# Reading an antibody interface, change by change

The starting design is an antibody Fv set against ADP-ribosyl-(dinitrogen reductase) hydrolase from a Halothiobacillaceae bacterium, possibly just one domain of it.

Target: MELLISQRIKEKLLAKTPPVHEDEIAQCFANRSGKFLIDLRAEHQTDPATRWFIAETNAGRQLKVIFVPTEDGIRIKSAYDPEPAAVRLYYDKAFN

Starting design: VH: QVQLQESGPELVKPGASVKISCKASGYDFFLYGMSWVKQSNGKSLEWIGIIRPYNGKANYNQKFKGKATLTVDQASSTAYMQLNSLTSEDSAVYYCVRYNPNLVFFDYWGQGTTLTVSS VL: DIVLTQSPSSIYASLGERVTLTCKASQDIDPFLNWFQQKPGKSPKTLIYRNSNLFDGVPSRFSGGGSGQDYSLTISSLEFEDIGIYYCLQMYQFPLTFGGGTRLEIK

A model of the two together, with the target as the first chain:
């Protein structure tokens, strides 16, 4: 699985607190146990649809990862600490 | 205010099992992990494992696989650790500790449960 | 497993002195090094998370620093209440592992 992260996105991720590193995103994909969910918010409708999930790094850090699948790989749009509501939604919807 | 209240001291015989509880209050139990730590001889610390209320999954230190089983009850905001096939090497103080999965650290510790395994 | 080596094993220092404890990791764990204190007869208390971040309610005389494999905890001016054992903890990857501790006493 190839992760495609633009320079602009890399800089955005490193500016977060705590910073989000590329290897943490790769770990989240490797450690995922729930389904990918489709981002249904109007401002994020894409073709193909934007997807998201919550998973943990190898250290147990919880991240929400947002991506678009493409022919060339997985294009990362963002990754950050999920809000409590997103955590509850994910574990309600992605495992049932 | 975040509090982790562990069950009281245990005196047990070799070969028995024990279940230690850690009742959490003052925060949303669903959102944080709970780890367990063994302290031997008043100093030596070992991580036993982590259980997560939000997905029900546990990870264990390989040294404690088969020895320890971690569970949670979300309705009572309580984490449990069962220790099986007890020997004198299991005599220690056991702590529950809250794991913050966003900032990646242990923030609040229980008061400890002293386990004495004696023949 | 990642090994953490703390030194020295014991420190005797006078009130008001600057004290520095070290923790060396067997690999790069930056910034996932935590410090906690255990006073005699008490449960551990978190001091520093992710190398240099002071946990709420911890006095400003405590500070953490370092990078890569080499980390330190500094107490700028030692106080009586600082007696105890100080542990480092790596949270870079499972299994989580602790240093052996540094005992701090007032002389």
């Amino acid at each position: 699985m190839e992760l495609l992260i633009s320079q602009r996105i890399k800089e955005k991720l490193l500016a977060k607190t705590p910073p989000v590193h590329e290897d943490e995103i790769a770990q989240c994909f490797a450690n995922r146990s729930g389904k990918f969910l489709i981002d249904l918010r109007a401002e994020h409708q894409t073709d193909p649809a934007t997807r998201w999930f919550i998973a943990e790094t190898n250290a147990g850090r919880q991240l929400k990862v947002i991506f678009v699948p493409t022919e060339d790989g997985i294009r990362i749009k963002s990754a950050y600490d999920p809000e409590p509501a997103a955590v509850r939604l994910y574990y309600d919807k992605a495992f049932n | 205010q975040v509090q982790l209240q562990e069950s009281g001291p245990e005196l047990v015989k070799p070969g028995a099992s024990v279940k230690i509880s850690c009742k959490a209050s003052g925060y949303d139990f669903f959102l944080y992990g709970m780890s367990w730590v063994k302290q031997s001889n008043g100093k030596s610390l070992e991580w036993i494992g982590i259980i997560r209320p939000y997905n029900g999954k546990a990870n264990y230190n390989q040294k404690f696989k088969g020895k320890a089983t971690l569970t949670v009850d979300q309705a009572s905001s309580t984490a449990y650790m069962q220790l099986n096939s007890l020997t004198s090497e299991d005599s220690a103080v056991y702590y529950c500790v809250r794991y913050n999965p966003n900032l990646v650290f242990f923030d609040y510790w229980g008061q400890g449960t002293t386990l004495t395994v004696s023949s | 497993d990642i090994v953490l080596t703390q030194s020295p094993s014991s420190i005797y220092a006078s009130l008001g002195e600057r004290v520095t404890l070290t923790c060396k990791a067997s690999q790069d764990i930056d910034p996932f090094l935590n410090w906690f204190q255990q006073k005699p007869g008490k449960s551990p208390k978190t001091l520093i998370y992710r190398n240099s971040n002071l946990f709420d309610g911890v006095p400003s005389r405590f500070s953490g620093g370092g990078s890569g494999q080499d980390y330190s905890l500094t107490i700028s001016s030692l106080e009586f209440e600082d007696i105890g054992i100080y542990y480092c903890l790596q949270m870079y990857q499972f299994p989580l592992t602790f240093g052996g501790g540094t005992r701090l006493e007032i002389k």

All structures and outcomes here are model predictions, not laboratory measurements. Numbering runs sequentially along each chain. Antibody residues are marked heavy or light; unmarked residues belong to the target.

In CDR-H1, heavy Asp28 pairs with Arg88, while heavy Phe30 and Leu31 cover the helix bearing Pro84, Val87 and Arg88. In CDR-H2, heavy Arg52 and Tyr54 engage the strand residue Glu56, and heavy Asn55 meets Tyr91. CDR-H3 spans Ala59 to Gln62 and reaches Pro18 and Asp81. Light Arg50 rests on Pro18, and light Phe94 lies along Asn58 to Gly60.

## Light p.Tyr92Ile + light p.Phe94Ile

Q: Could you help me understand how these changes affect recognition of the target?

A: Predicted recognition suffers greatly, and no reliable pose emerges. In CDR-L3, light Tyr92 only grazed the target, whereas light Phe94 covered Ala59 and Gly60 and hydrogen-bonded to Asn58, backbone to backbone. Losing that ring may be the greater cost.

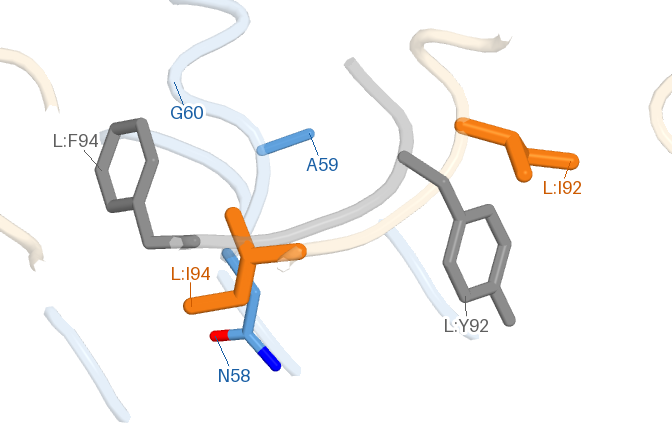
Light p.Phe94Ile and p.Tyr92Ile near Asn58, Ala59 and Gly60, with old side chains gray, new ones orange and target residues blue. In every panel, a dashed line is a polar contact in that particular model; some don't hold up in repeat predictions, and the text doesn't count them.

## Heavy p.Tyr54Trp + heavy p.Asn100Asp

Q: What does this pair do to binding?

A: It enhances predicted binding and becomes the best design so far. Heavy Trp54 keeps the hydrogen bond to Glu56 and the contact with Tyr91, though it packs less against Glu56 and Gln62. Heavy position 100 has no lasting contact either way, so the contacts leave the gain unexplained.

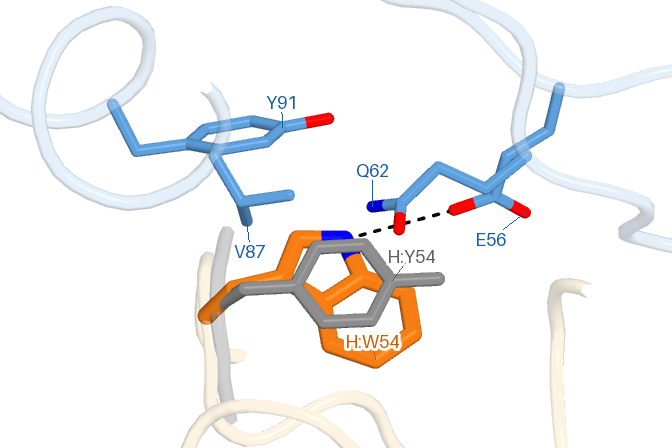
Heavy p.Tyr54Trp among Glu56, Gln62, Val87 and Tyr91.

## Heavy p.Val104Thr + light p.Phe94Gly

Q: Would this mutant be expected to bind less well than the best design so far?

A: Yes, much weaker binding is expected. Heavy Val104 leaned on Arg61, which the more polar threonine merely brushes, and light Gly94 lets go of Asn58 to Gly60. The lost packing probably outweighs a new hydrogen bond from heavy Tyr99 to the Gly60 backbone.

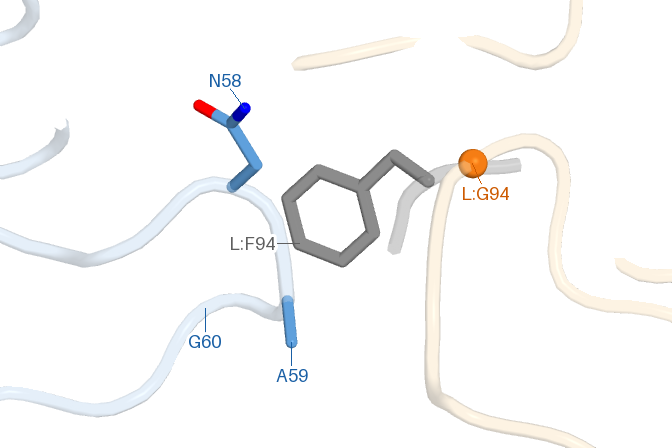
Light p.Phe94Gly beside Asn58, Ala59 and Gly60.

## Heavy p.Pro101Ser + heavy p.Leu103Phe

Q: How is recognition affected by these CDR-H3 changes?

A: Predicted recognition suffers. Heavy Ser101 preserves proline's backbone hydrogen bond and packing with Gln62, but heavy Phe103 loses leucine's faint touch on Pro18. Heavy Tyr99 leaves Gly60, although heavy Trp54 gains contacts. Removing proline may loosen the loop.

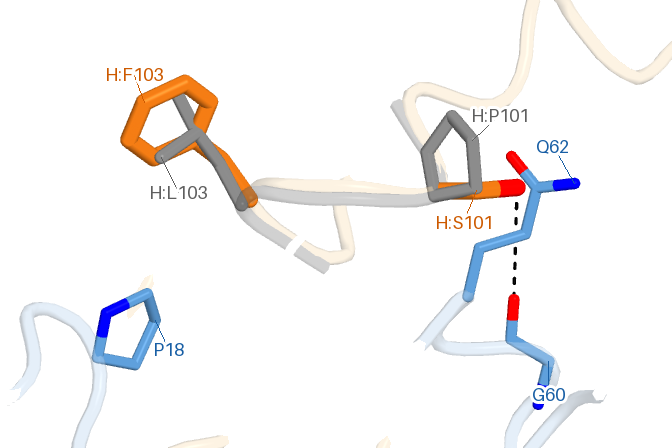
Heavy p.Pro101Ser and p.Leu103Phe with Pro18, Gly60 and Gln62.

## Heavy p.Trp54Phe + light p.Tyr92Met

Q: Explain what these changes do to binding.

A: They severely impair predicted binding. Heavy Phe54 still meets Tyr91 but has no donor for Glu56. Light Met92 skims Asn58 and Ala59 as tyrosine did, leaving the missing hydrogen bond as the likelier cause.

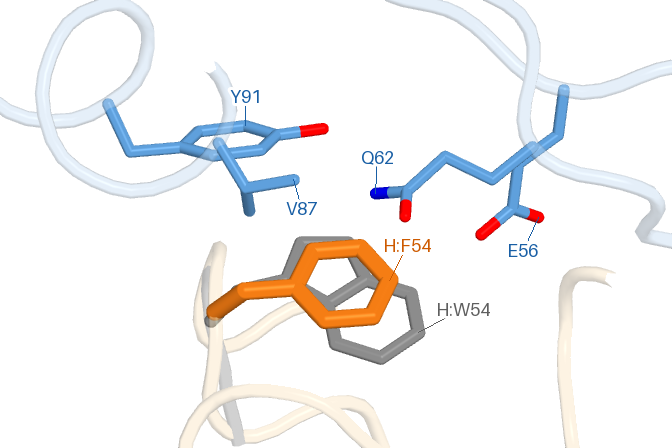
Heavy p.Trp54Phe near Glu56, Gln62, Val87 and Tyr91.

## Heavy p.Trp54Glu + light p.Phe94Ala

Q: Is this mutant predicted to bind less well than the best design so far?

A: Yes, far weaker binding is predicted. Heavy Glu54 hydrogen-bonds to Gln62 but replaces a donor with a negative charge beside Glu56. Light Ala94 touches only Asn58, without the backbone bond. Repulsion and lost coverage plausibly both contribute, despite new contacts elsewhere.

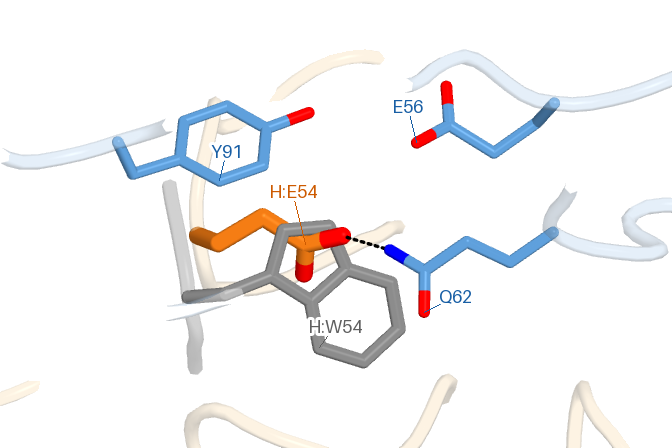
Heavy p.Trp54Glu with Glu56, Gln62 and Tyr91.

## Heavy p.Trp54Tyr + heavy p.Asn102Glu + light p.Arg50Ser + light p.Tyr92Leu

Q: Can you walk me through the effect on recognition?

A: Modelled recognition declines. Heavy Tyr54 resumes its original contacts, and light Leu92 stays marginal. Heavy Glu102 brings like charge close to Asp81, while the short light Ser50 nearly loses Pro18. Either could hurt, even though light Phe32 gains contact with Pro18 and Glu24.

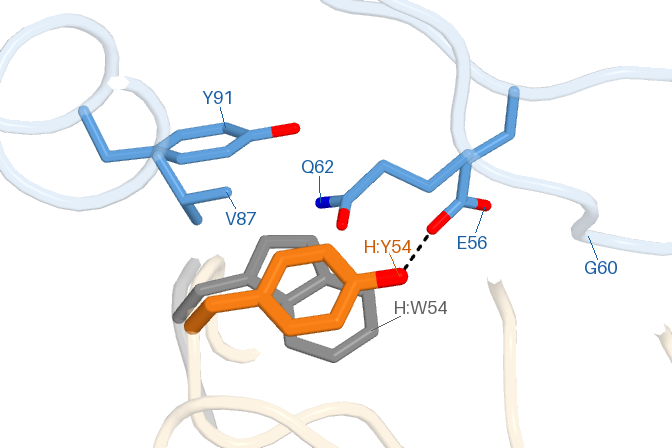
Heavy p.Trp54Tyr among Glu56, Gly60, Gln62, Val87 and Tyr91.

## Heavy p.Leu31Phe + heavy p.Tyr99Ile + light p.Phe32Leu

Q: What happens to binding with these three changes?

A: Predicted binding is badly impaired, with no dependable pose. Heavy Leu31 fitted against Pro84 and Val87, heavy Tyr99 covered Gly60 and hydrogen-bonded to the Ala59 backbone, and light Phe32 grazed Glu24. Losing the tyrosine's bond is one possible cause.

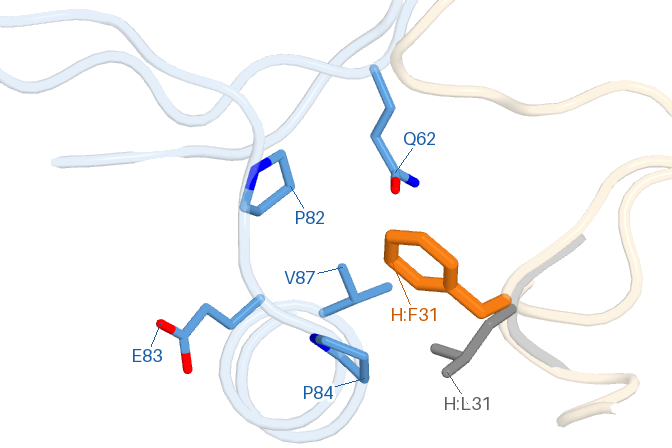
Heavy p.Leu31Phe near Gln62, Pro82, Glu83, Pro84 and Val87.

## Heavy p.Arg52Tyr + heavy p.Tyr99Phe + heavy p.Pro101Tyr

Q: Would this mutant be predicted to bind less well than the best design so far?

A: Yes, far weaker binding is predicted, and the placement is uncertain. The mutant removes heavy Arg52's salt bridge to Glu56 and heavy Tyr99's hydroxyl, and puts a bulky ring where heavy Pro101 met Gln62. Their effects cannot be separated.

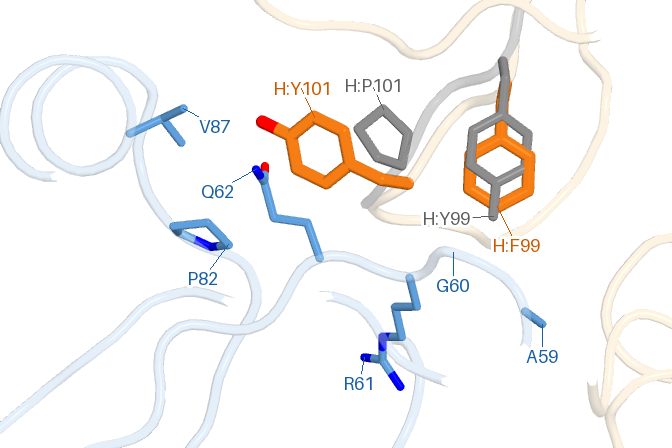
Heavy p.Pro101Tyr and p.Tyr99Phe beside Ala59, Gly60, Arg61 and Gln62.

## Heavy p.Phe30Leu + heavy p.Tyr99Asn + light p.Phe94Tyr

Q: How do these changes bear on recognition?

A: Predicted recognition falls sharply, without a convincing pose. Heavy Phe30 lay on Val87 and Arg88, while heavy Tyr99 and light Phe94 shared the Ala59–Gly60 turn. Shrinking both heavy side chains may strip away too much packing.

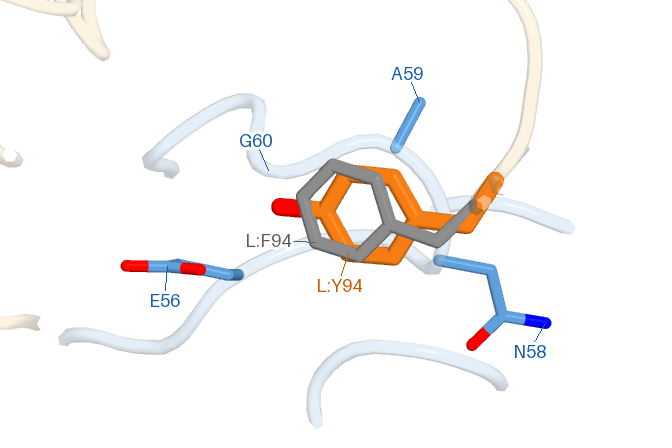
Light p.Phe94Tyr with Glu56, Asn58, Ala59 and Gly60.

## Heavy p.Leu103Tyr + light p.Asp30Arg + light p.Tyr92Arg

Q: Explain what this combination does to binding.

A: It enhances predicted binding and becomes the best design so far. Light Arg30, in CDR-L1, and light Arg92 both form salt bridges with Asp23 from previously near-idle positions, and light Arg30 also rests on His21. Heavy Tyr103 only brushes Thr17 and Pro18, so charge pairing seems the likelier benefit.

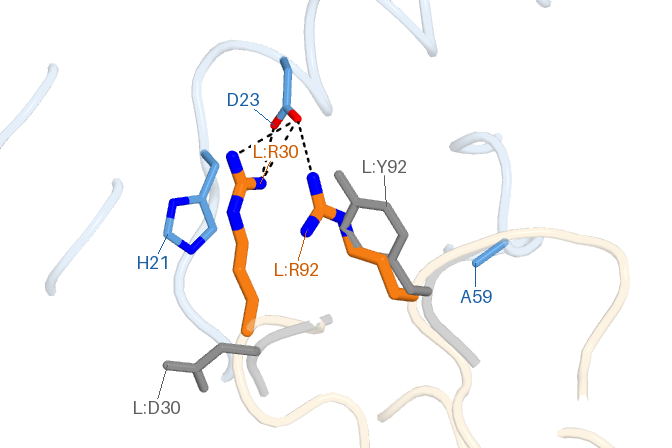
Light p.Tyr92Arg and p.Asp30Arg near His21, Asp23 and Ala59.

## Light p.Met91Val + light p.Phe94Tyr

Q: Is this mutant expected to bind less well than the best design so far?

A: No, comparable binding is expected, and it is not carried forward. Light Val91 skims Ala59 as methionine did. Light Tyr94 retains phenylalanine's contacts and adds a hydrogen bond to the Gly60 backbone. Tyrosine thus appears tolerated, pointing to the heavy changes in the earlier mutant that contained it.

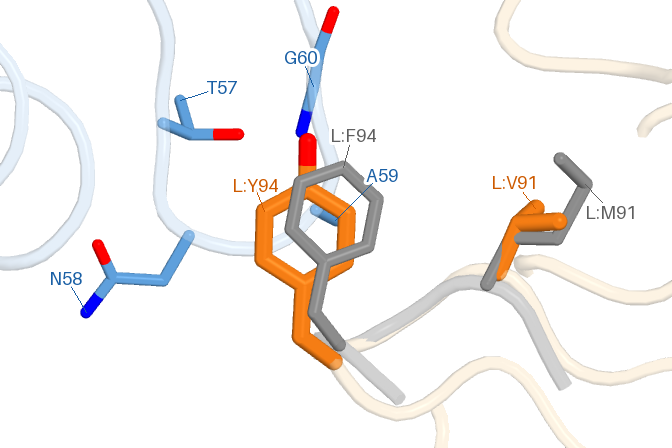
Light p.Phe94Tyr and p.Met91Val along Thr57, Asn58, Ala59 and Gly60.

## Heavy p.Arg52Thr + heavy p.Asn55Tyr + heavy p.Tyr103Val + light p.Arg30Gly

Q: Could you help me see how recognition responds here?

A: Predicted recognition suffers greatly. Heavy Thr52 and light Gly30 give up salt bridges to Glu56 and Asp23, respectively, and heavy Val103 just grazes Pro18. Heavy Tyr55 extends from Tyr91 to Ser33 and Phe95, but that packing apparently cannot compensate.

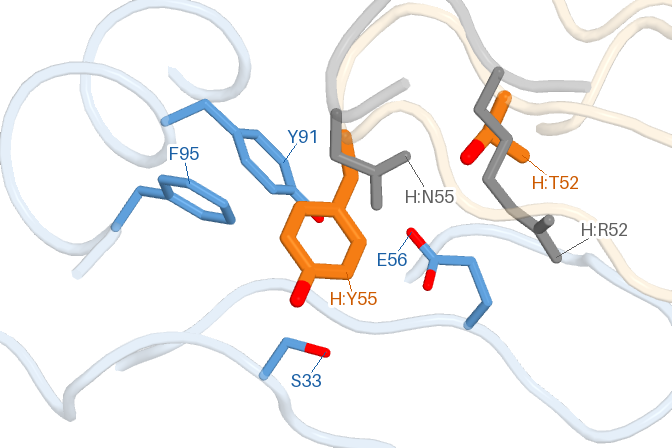
Heavy p.Asn55Tyr and p.Arg52Thr with Ser33, Glu56, Tyr91 and Phe95.

## Heavy p.Tyr99Val + heavy p.Asn102Lys + light p.Phe94Tyr + light p.Leu96Tyr

Q: What do these four changes do to binding?

A: They enhance predicted binding, giving a new best design so far. Heavy Val99 leaves the target, but light Tyr96, where leucine made no steady contact, takes over the hydrogen bond to the Ala59 backbone. That handover may explain why heavy Tyr99 is dispensable here. Heavy Lys102 adds Pro18 contact and places positive charge by Asp81. The gain comes despite light Tyr94 loosening its hold and light Arg30 losing His21 and Asp23.

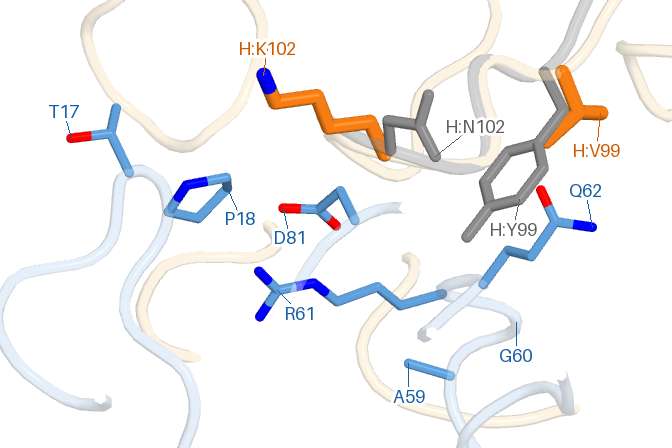
Heavy p.Asn102Lys and p.Tyr99Val near Pro18, Ala59, Gly60 and Asp81.

## Heavy p.Phe30Thr + heavy p.Leu31Phe + heavy p.Asn55Arg + heavy p.Tyr103Asp

Q: Would this mutant be expected to bind less well than the best design so far?

A: Yes, much weaker binding is expected. Heavy Thr30 abandons Val87 and Arg88, heavy Asp103 slips back from Pro18, and heavy Trp54 loses Glu56. Heavy Phe31 and Arg55 keep their predecessors' helix contacts, so those three losses are the stronger suspects.

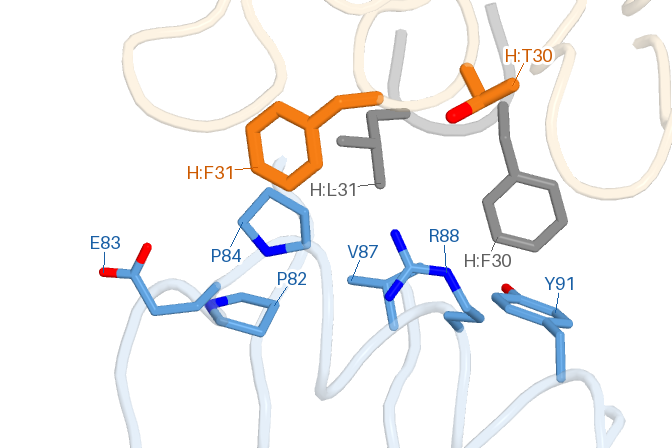
Heavy p.Leu31Phe and p.Phe30Thr against Pro84, Val87, Arg88 and Tyr91.

## Heavy p.Pro101Asp + heavy p.Lys102Phe + heavy p.Tyr103Val + light p.Tyr94His

Q: What effect does this set have on recognition?

A: Predicted recognition drops steeply, leaving no trustworthy pose. Heavy Pro101 bonded to the Gln62 backbone, heavy Lys102 met Asp81 and Pro18, and heavy Tyr103 also covered Pro18; light Tyr94 was marginal. Rewriting three consecutive residues may disrupt CDR-H3.

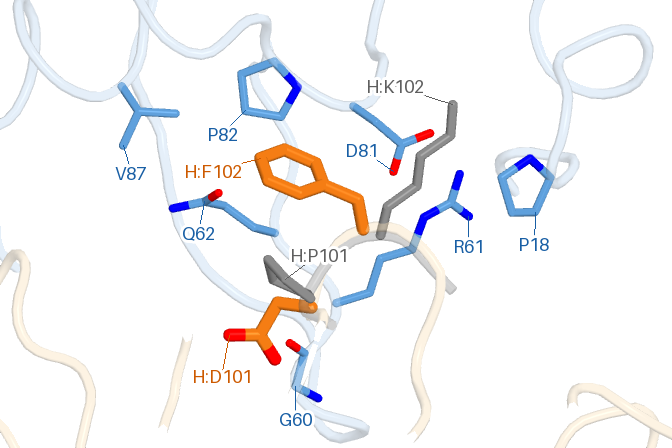
Heavy p.Lys102Phe and p.Pro101Asp overlaid on the earlier design's pose, near Pro18, Gln62 and Asp81.

## What the target asks of a binder

The best design overall combines heavy p.Tyr54Trp + p.Tyr99Val + p.Asn100Asp + p.Asn102Lys + p.Leu103Tyr with light p.Asp30Arg + p.Tyr92Arg + p.Phe94Tyr + p.Leu96Tyr. It is predicted to bind far better than the start, with a confidently modelled interface.

Final design: VH: QVQLQESGPELVKPGASVKISCKASGYDFFLYGMSWVKQSNGKSLEWIGIIRPWNGKANYNQKFKGKATLTVDQASSTAYMQLNSLTSEDSAVYYCVRVDPKYVFFDYWGQGTTLTVSS VL: DIVLTQSPSSIYASLGERVTLTCKASQDIRPFLNWFQQKPGKSPKTLIYRNSNLFDGVPSRFSGGGSGQDYSLTISSLEFEDIGIYYCLQMRQYPYTFGGGTRLEIK

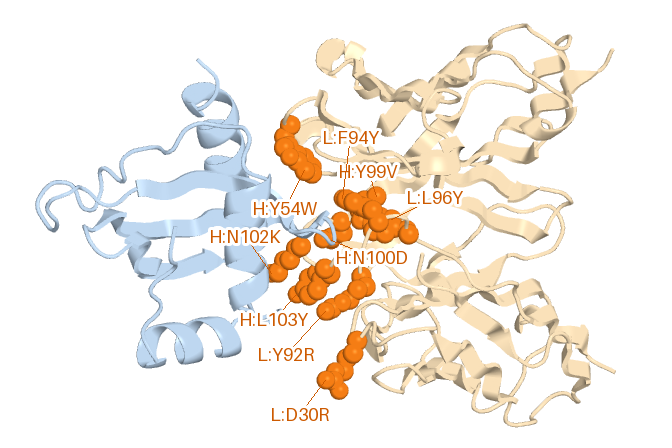
The final complex, with the target pale blue, the binder pale orange and changed side chains as orange spheres.

Because changes always came in groups, each preference is an inference. At the helix, the predictions favor keeping heavy Asp28 opposite Arg88, with heavy Phe30 and Leu31 as hydrophobic cover. Around Glu56, they favor heavy Arg52 and an aromatic hydrogen-bond donor at heavy 54 that also reaches Tyr91.

Along Asn58 to Gln62, they favor a tyrosine bonding to the Ala59 backbone, from heavy 99 or light 96, alongside phenylalanine or tyrosine at light 94, heavy Pro101 and heavy Val104. Heavy Lys102, heavy Tyr103 and light Arg50 cover Pro18, with the lysine also meeting Asp81. Light arginines near Asp23 accompany one gain, although they are not among the final design's main contacts.

The predictions disfavor acidic side chains beside Glu56 or Asp81, small residues at heavy 30 or light 94, and removing a hydrogen bond to Glu56 or Ala59 without replacing it.